# Mutating a minibinder against a PaaI family thioesterase

The target is a PaaI family thioesterase from Enterobacteriaceae, or possibly one domain of it.

Target sequence: MFSEHPDGSVCADYTANHRHQGYTGLLHGGMTSTLLDAAMTHCLFMQGVQALTAELTVRFISPVCTGDKLMVCARLLGQRRGIYLLEAWLTKGQQQTVARATAKFIVPSQDIALAHR

The site is a largely nonpolar helix with neighboring strands and loops. A 65-residue minibinder covers it mainly with its second and third helices.

Starting binder: SPEPYVLSDEDKAEVKRIVEQNKRNPHGGFTEEFLRRYFKLARKNGGSKRAASAIMDQIFHELFQ

Co-folded model of the target and the binder:
Amino acid sequence: MFSEHPDGSVCADYTANHRHQGYTGLLHGGMTSTLLDAAMTHCLFMQGVQALTAELTVRFISPVCTGDKLMVCARLLGQRRGIYLLEAWLTKGQQQTVARATAKFIVPSQDIALAHR
Amino acid sequence: SPEPYVLSDEDKAEVKRIVEQNKRNPHGGFTEEFLRRYFKLARKNGGSKRAASAIMDQIFHELFQ
């Protein structure tokens, strides 16, 4: 469950469990990327913005193992010309950053309503 | 306790479907189709922060299932 902080950032705690094991017991990189994207998506939603991920860049810093207590956080860095720039980070324990992401989000135009036709 | 928004069984099933489909994304993260269906589901449930949070919690449940 995400909490919202006064500065507009969001954080959620999760425990990696047996569902995170691949053959090695490590969290798959695709799952890490999804957690980070989810945090940024939620961060924007909490600020009233429903936007689509246009670019996602993830840096994998350290492996994550089954049983790790994780926290995923995100914050809005800024917006320019209809593009929202966000960052997110995944920590193990209280302070060990194991992955970071930046992303650009784009608010769908009215042309999305026309595309529903 | 805060009363989290309770998702219907139909909506939980939709979350399961969109998560399973999104797992085919080779780069990870959320596809445009995933996000469109997520936002549609949030609007169906009133579009509130509570509804969006409940849907995201269900997404994480499916991801970690």

Every structure and binding effect here is computed, not measured. Each mutant is built on the baseline, the best design so far. Target residues are labelled as such; all others belong to the binder.

## G28->P, F30->S, S53->T

With these mutations in place, predicted binding is weaker than for the starting design. Loop residue F30 lies against target T34, D37 and A38, a surface serine probably cannot cover. Proline may also constrain the loop, but the mutant has no reliable pose to check.

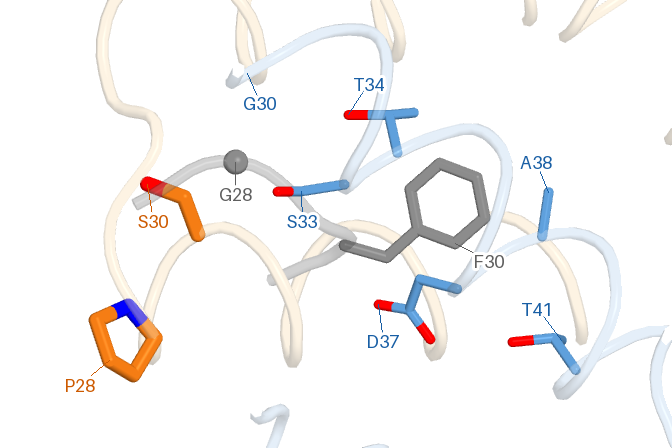
F30->S and G28->P, overlaid on the earlier pose near target T34, D37 and A38, with old side chains gray, new ones orange and target residues blue. Throughout, dashed lines are the polar contacts of just the one model drawn; the text counts only contacts that most of the models share.

## N22->V, H61->K, F64->L

With this trio included, the binder is expected to outbind the baseline. V22 in helix 1 reaches target T34, and K61 in helix 3 meets target Y14. L64 settles among target Y14, A16, L27 and L35, forming backbone hydrogen bonds with target N17 and H18. The smaller side chain may let the backbones approach. All three mutations carry forward.

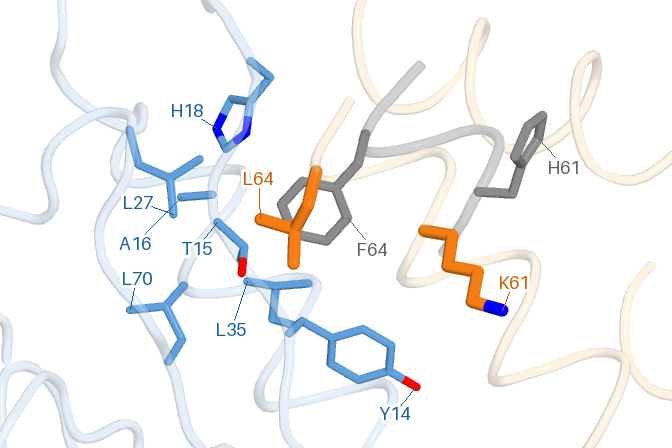
F64->L and H61->K beside target Y14, A16, L27 and L35.

## R36->D, S48->D, L64->F

After these mutations, the complex is predicted to form far less readily. R36 and S48 have little target contact, whereas L64 is well embedded. Reverting it or adding negative charge could be costly, but the mutant's placement is too uncertain to tell.

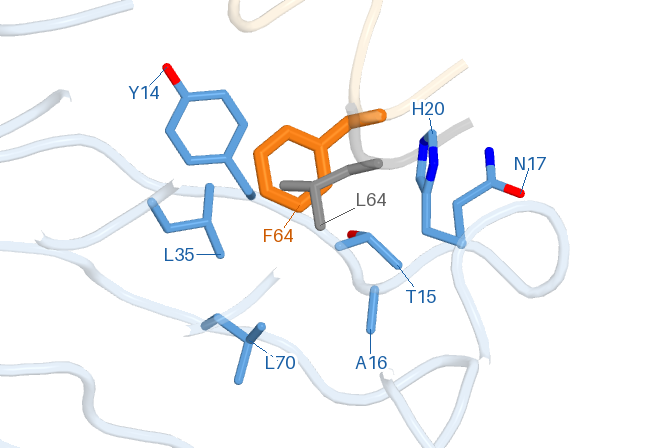
L64->F near target Y14, N17, H20 and L35.

## L35->Y, Y38->R, D57->E

These changes badly hurt predicted binding. In the baseline, L35 rests on target T41 and L52, Y38 grazes the target, and D57 hydrogen-bonds to target M1 and Y14. Longer side chains may fit poorly, though no dependable structure shows this.

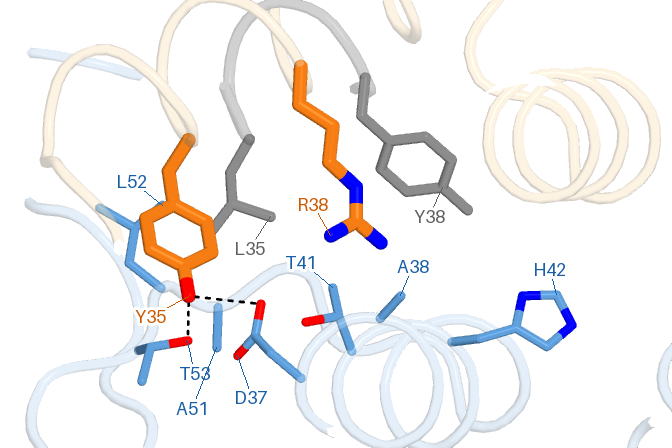
L35->Y and Y38->R near target T41, H42 and L52.

## V22->Q, L64->F

For this binder, the pair hinders predicted binding. Q22 only brushes target T34. F64 finds other partners, including target H20, but gives up the backbone bonds to target N17 and H18. F60 also loses target Y14 and A39, suggesting that the ring displaces helix 3.

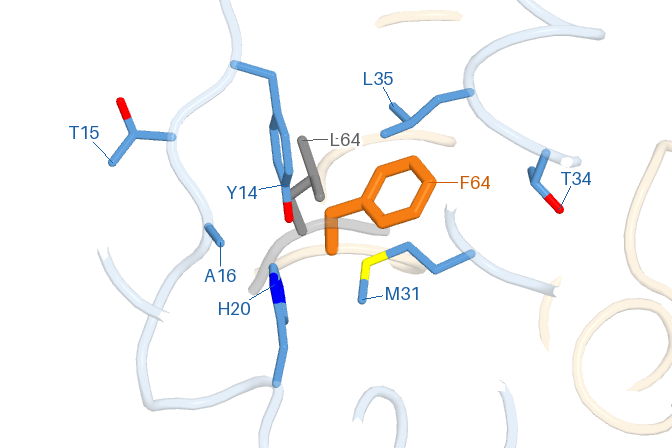
L64->F among target Y14, H20, M31 and L35.

## R36->M

With R36->M in place, modelled binding is stronger than the baseline's. Arginine at this helix 2 position has no consistent partner, while methionine reaches target L52, A113 and H116. A flexible, uncharged chain plausibly suits this fairly nonpolar patch. The mutation joins the baseline.

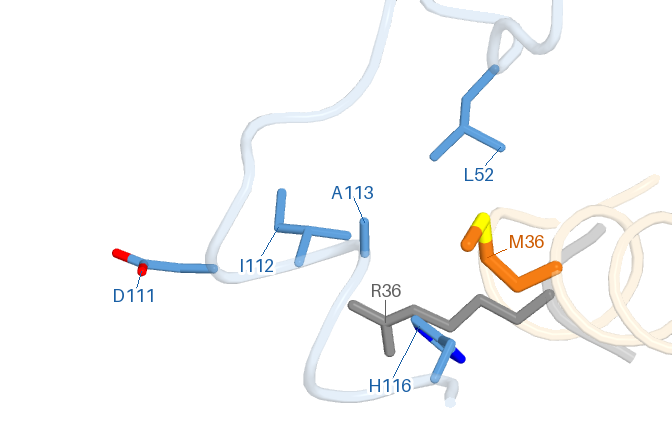
R36->M beside target L52, A113 and H116.

## F39->T, S53->F, D57->V

A binder carrying these mutations is expected to fall far short of the baseline. They remove the F39 ring from target T41, F45, Q50 and A51, along with polar groups that bond to target H42, M1 and Y14. Any of these losses could matter; the mutant cannot be placed reliably.

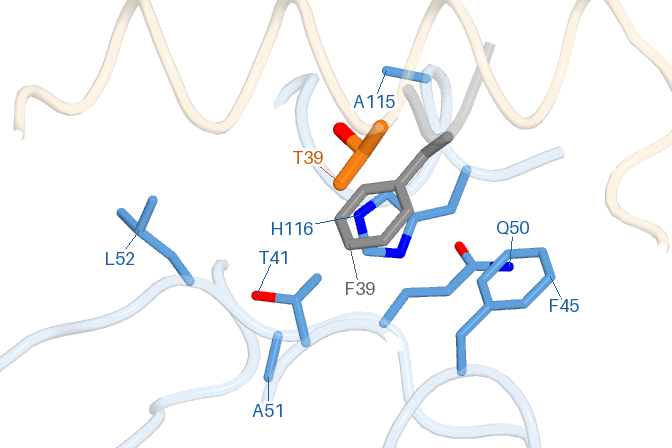
F39->T near target T41, F45, Q50 and A51.

## D57->K, L64->F

If the binder takes both mutations, the modelled complex forms far less readily. Lysine cannot accept hydrogen bonds as D57 can near target M1 and Y14, and phenylalanine may crowd the leucine site. Without a trustworthy pose, both explanations remain inferences.

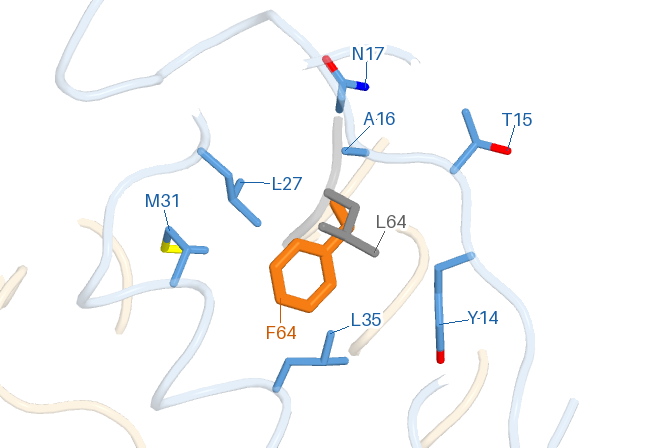
L64->F near target Y14, N17, L27 and L35.

## P4->F, F30->N, L64->S

This combination sharply hurts predicted binding. Positions 4 and 30 lose steady contact with the target, and S64 keeps only target Y14. The salt bridge from K49 to target E4 also disappears. Small polar residues probably cannot replace the nonpolar bulk at 30 and 64.

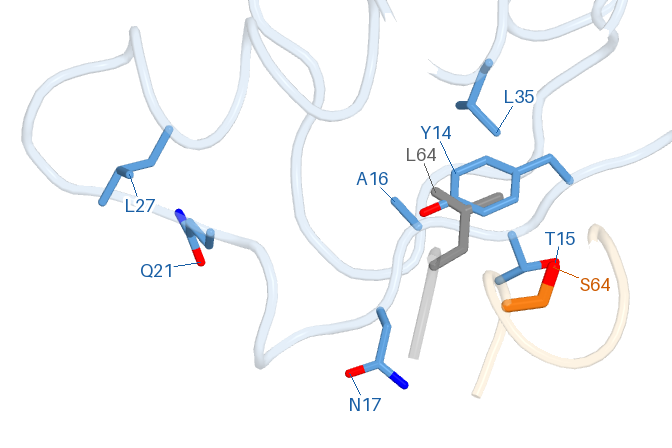
L64->S beside target Y14, L27 and L35.

## M36->L

Here M36->L is roughly neutral for predicted binding. Leucine keeps target L52 but no longer reaches target A113 or H116, suggesting that the retained contact matters most. The baseline keeps methionine.

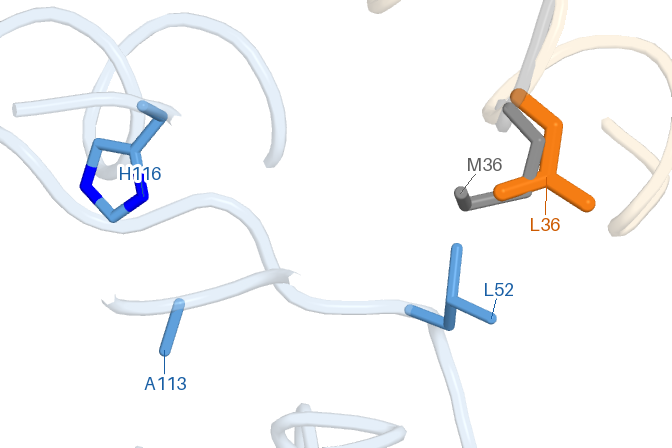
M36->L with target L52, A113 and H116.

## L35->K, R43->E

With these helix 2 mutations, computed binding is far stronger than the baseline's. K35 preserves leucine's packing against target T41 and L52, while adding a salt bridge to target D37 and a hydrogen bond to target T53. Its hydrocarbon stem and charged tip seem to match this mixed surface.

E43 hydrogen-bonds to target Q50, which arginine only skims. The two contributions cannot be separated, and both mutations carry forward.

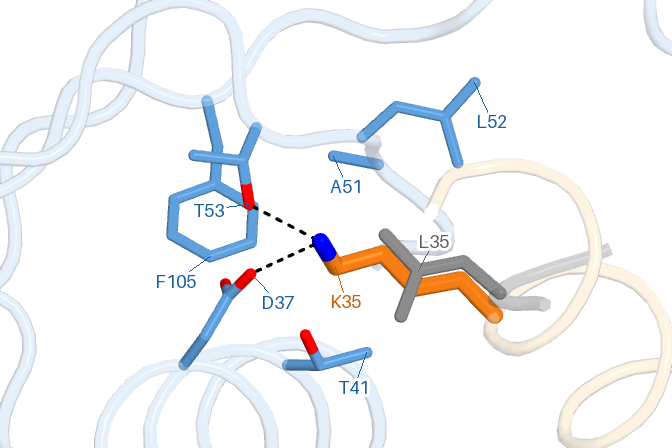
L35->K among target D37, T41, L52 and T53.

## F30->N, S53->T, F60->L

With this set included, the binder is predicted to underperform the baseline. N30 loses its hold on the target helix, and L60 falls short of target A39 and V72. T53 keeps the bond to target H42 and adds packing, apparently too little to offset the missing rings.

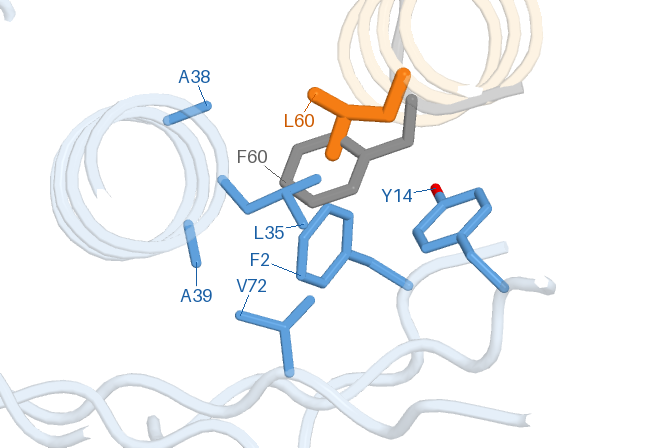
F60->L among target F2, Y14, A39 and V72.

## K23->Y, M36->N, L63->T

After these mutations, the complex is expected to form less readily. Y23 trades a hydrogen bond with target H20 for contact with target M31, and polar N36 scarcely reaches target L52. T63 keeps leucine's partners, but nearby F60 loses target A38 and A39. The cost may be shared.

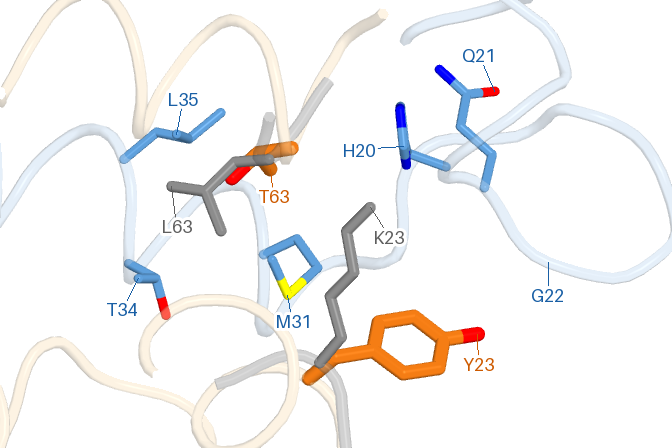
L63->T and K23->Y near target H20, M31 and L35.

## A42->G

The A42->G change is about neutral for modelled binding. Removing the methyl group leaves only slight contact with target F45, so that packing appears dispensable. Alanine stays in the baseline.

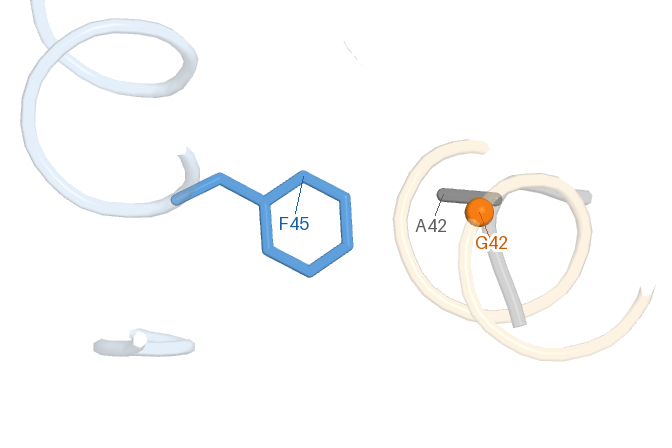
A42->G beside target F45.

## F30->Y, A52->T

For this binder, these mutations hinder computed binding. Y30 retains most of phenylalanine's contacts but loses target T34. T52 adds target M46, while neighboring S53 loses its bond to target H42. Either larger, more polar side chain may disturb a close fit.

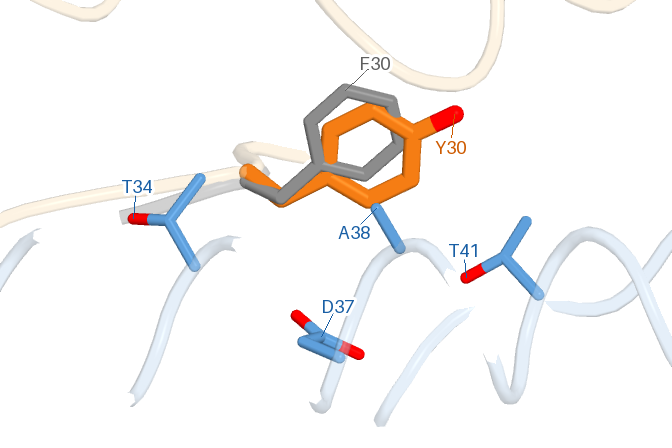
F30->Y near target T34, D37, A38 and T41.

## K23->N, K35->R, F39->M

With these in place, predicted binding is far weaker than the baseline's. R35 keeps the links to target D37 and T53. However, N23 loses target H20, and M39 loses target T41, F45 and A51. Those losses seem the likelier cause, although no mutation is isolated.

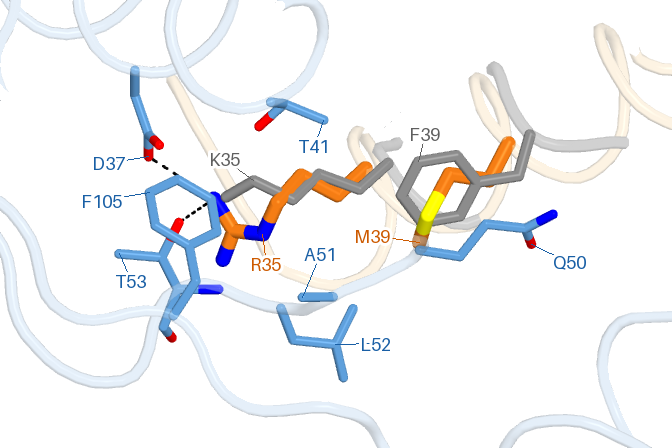
K35->R and F39->M near target D37, T41, Q50 and T53.

## L64->F

Carrying L64->F alone, the binder is expected to trail the baseline. Phenylalanine reaches target A16 and L70, but loses target L27 and the backbone bond to target N17. This isolates a preference for leucine, probably a matter of shape, since both residues are hydrophobic.

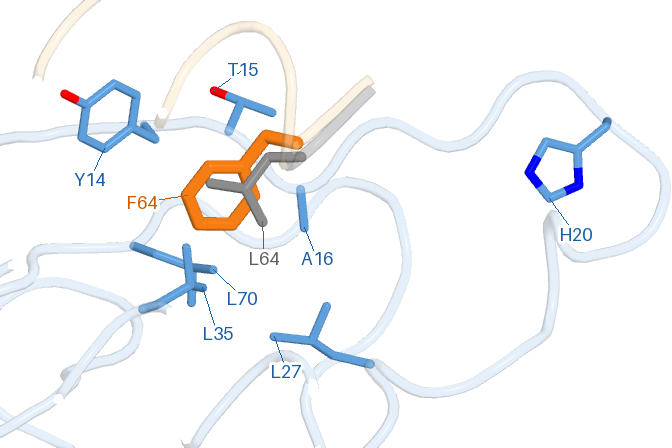
L64->F among target Y14, A16, L27 and L70.

## F30->Y, A42->F, K49->S

If the binder takes these mutations, the predicted complex forms far less readily. Serine cannot reproduce the K49 salt bridge to target E4, F42 may crowd target F45, and Y30 adds a hydroxyl to a packed region. No reliable pose distinguishes these possibilities.

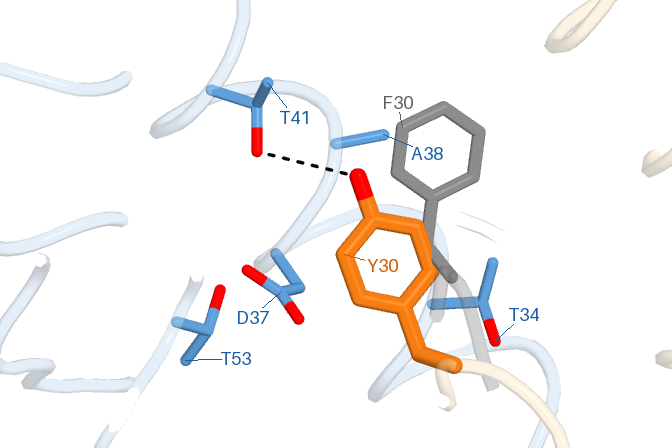
F30->Y beside target T34, D37, T41 and T53.

## The resulting design

The best design is the mutant that adds L35->K and R43->E to the earlier N22->V, H61->K, F64->L and R36->M. Its predicted binding is far stronger than the starting binder's, and its interface is modelled with confidence.

Final sequence: SPEPYVLSDEDKAEVKRIVEQVKRNPHGGFTEEFKMRYFKLAEKNGGSKRAASAIMDQIFKELLQ

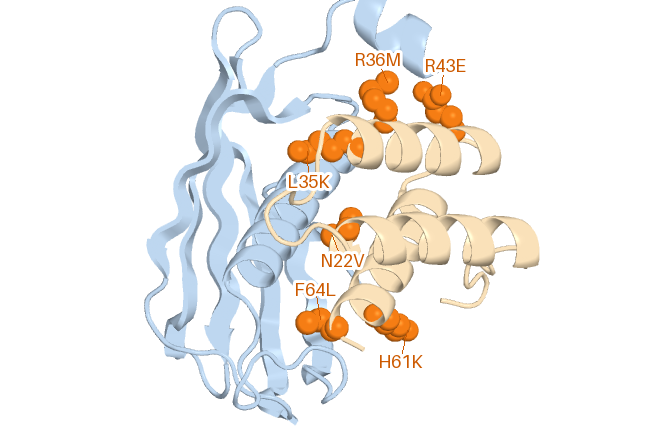
The final complex, with the target pale blue, the binder pale orange and side chains that differ from the start as orange spheres.

## What this target wants

The predictions favor a nonpolar core. F30 covers target T34, A38 and T41, F39 lies against target F45, and F60 fits among target F2, Y14 and L35, although the evidence for these rings comes from combined mutations. Single mutations support leucine over phenylalanine at 64, and methionine or leucine at 36 beside target L52.

Around that core, the favored design pairs polar side chains with specific partners: K35 with target D37 and T53, E43 with target Q50, K49 with target E4, D57 with target M1 and Y14, and K23 with target H20.

The predictions argue against shrinking the core rings or making them polar, placing phenylalanine at 64, and removing the polar pairings.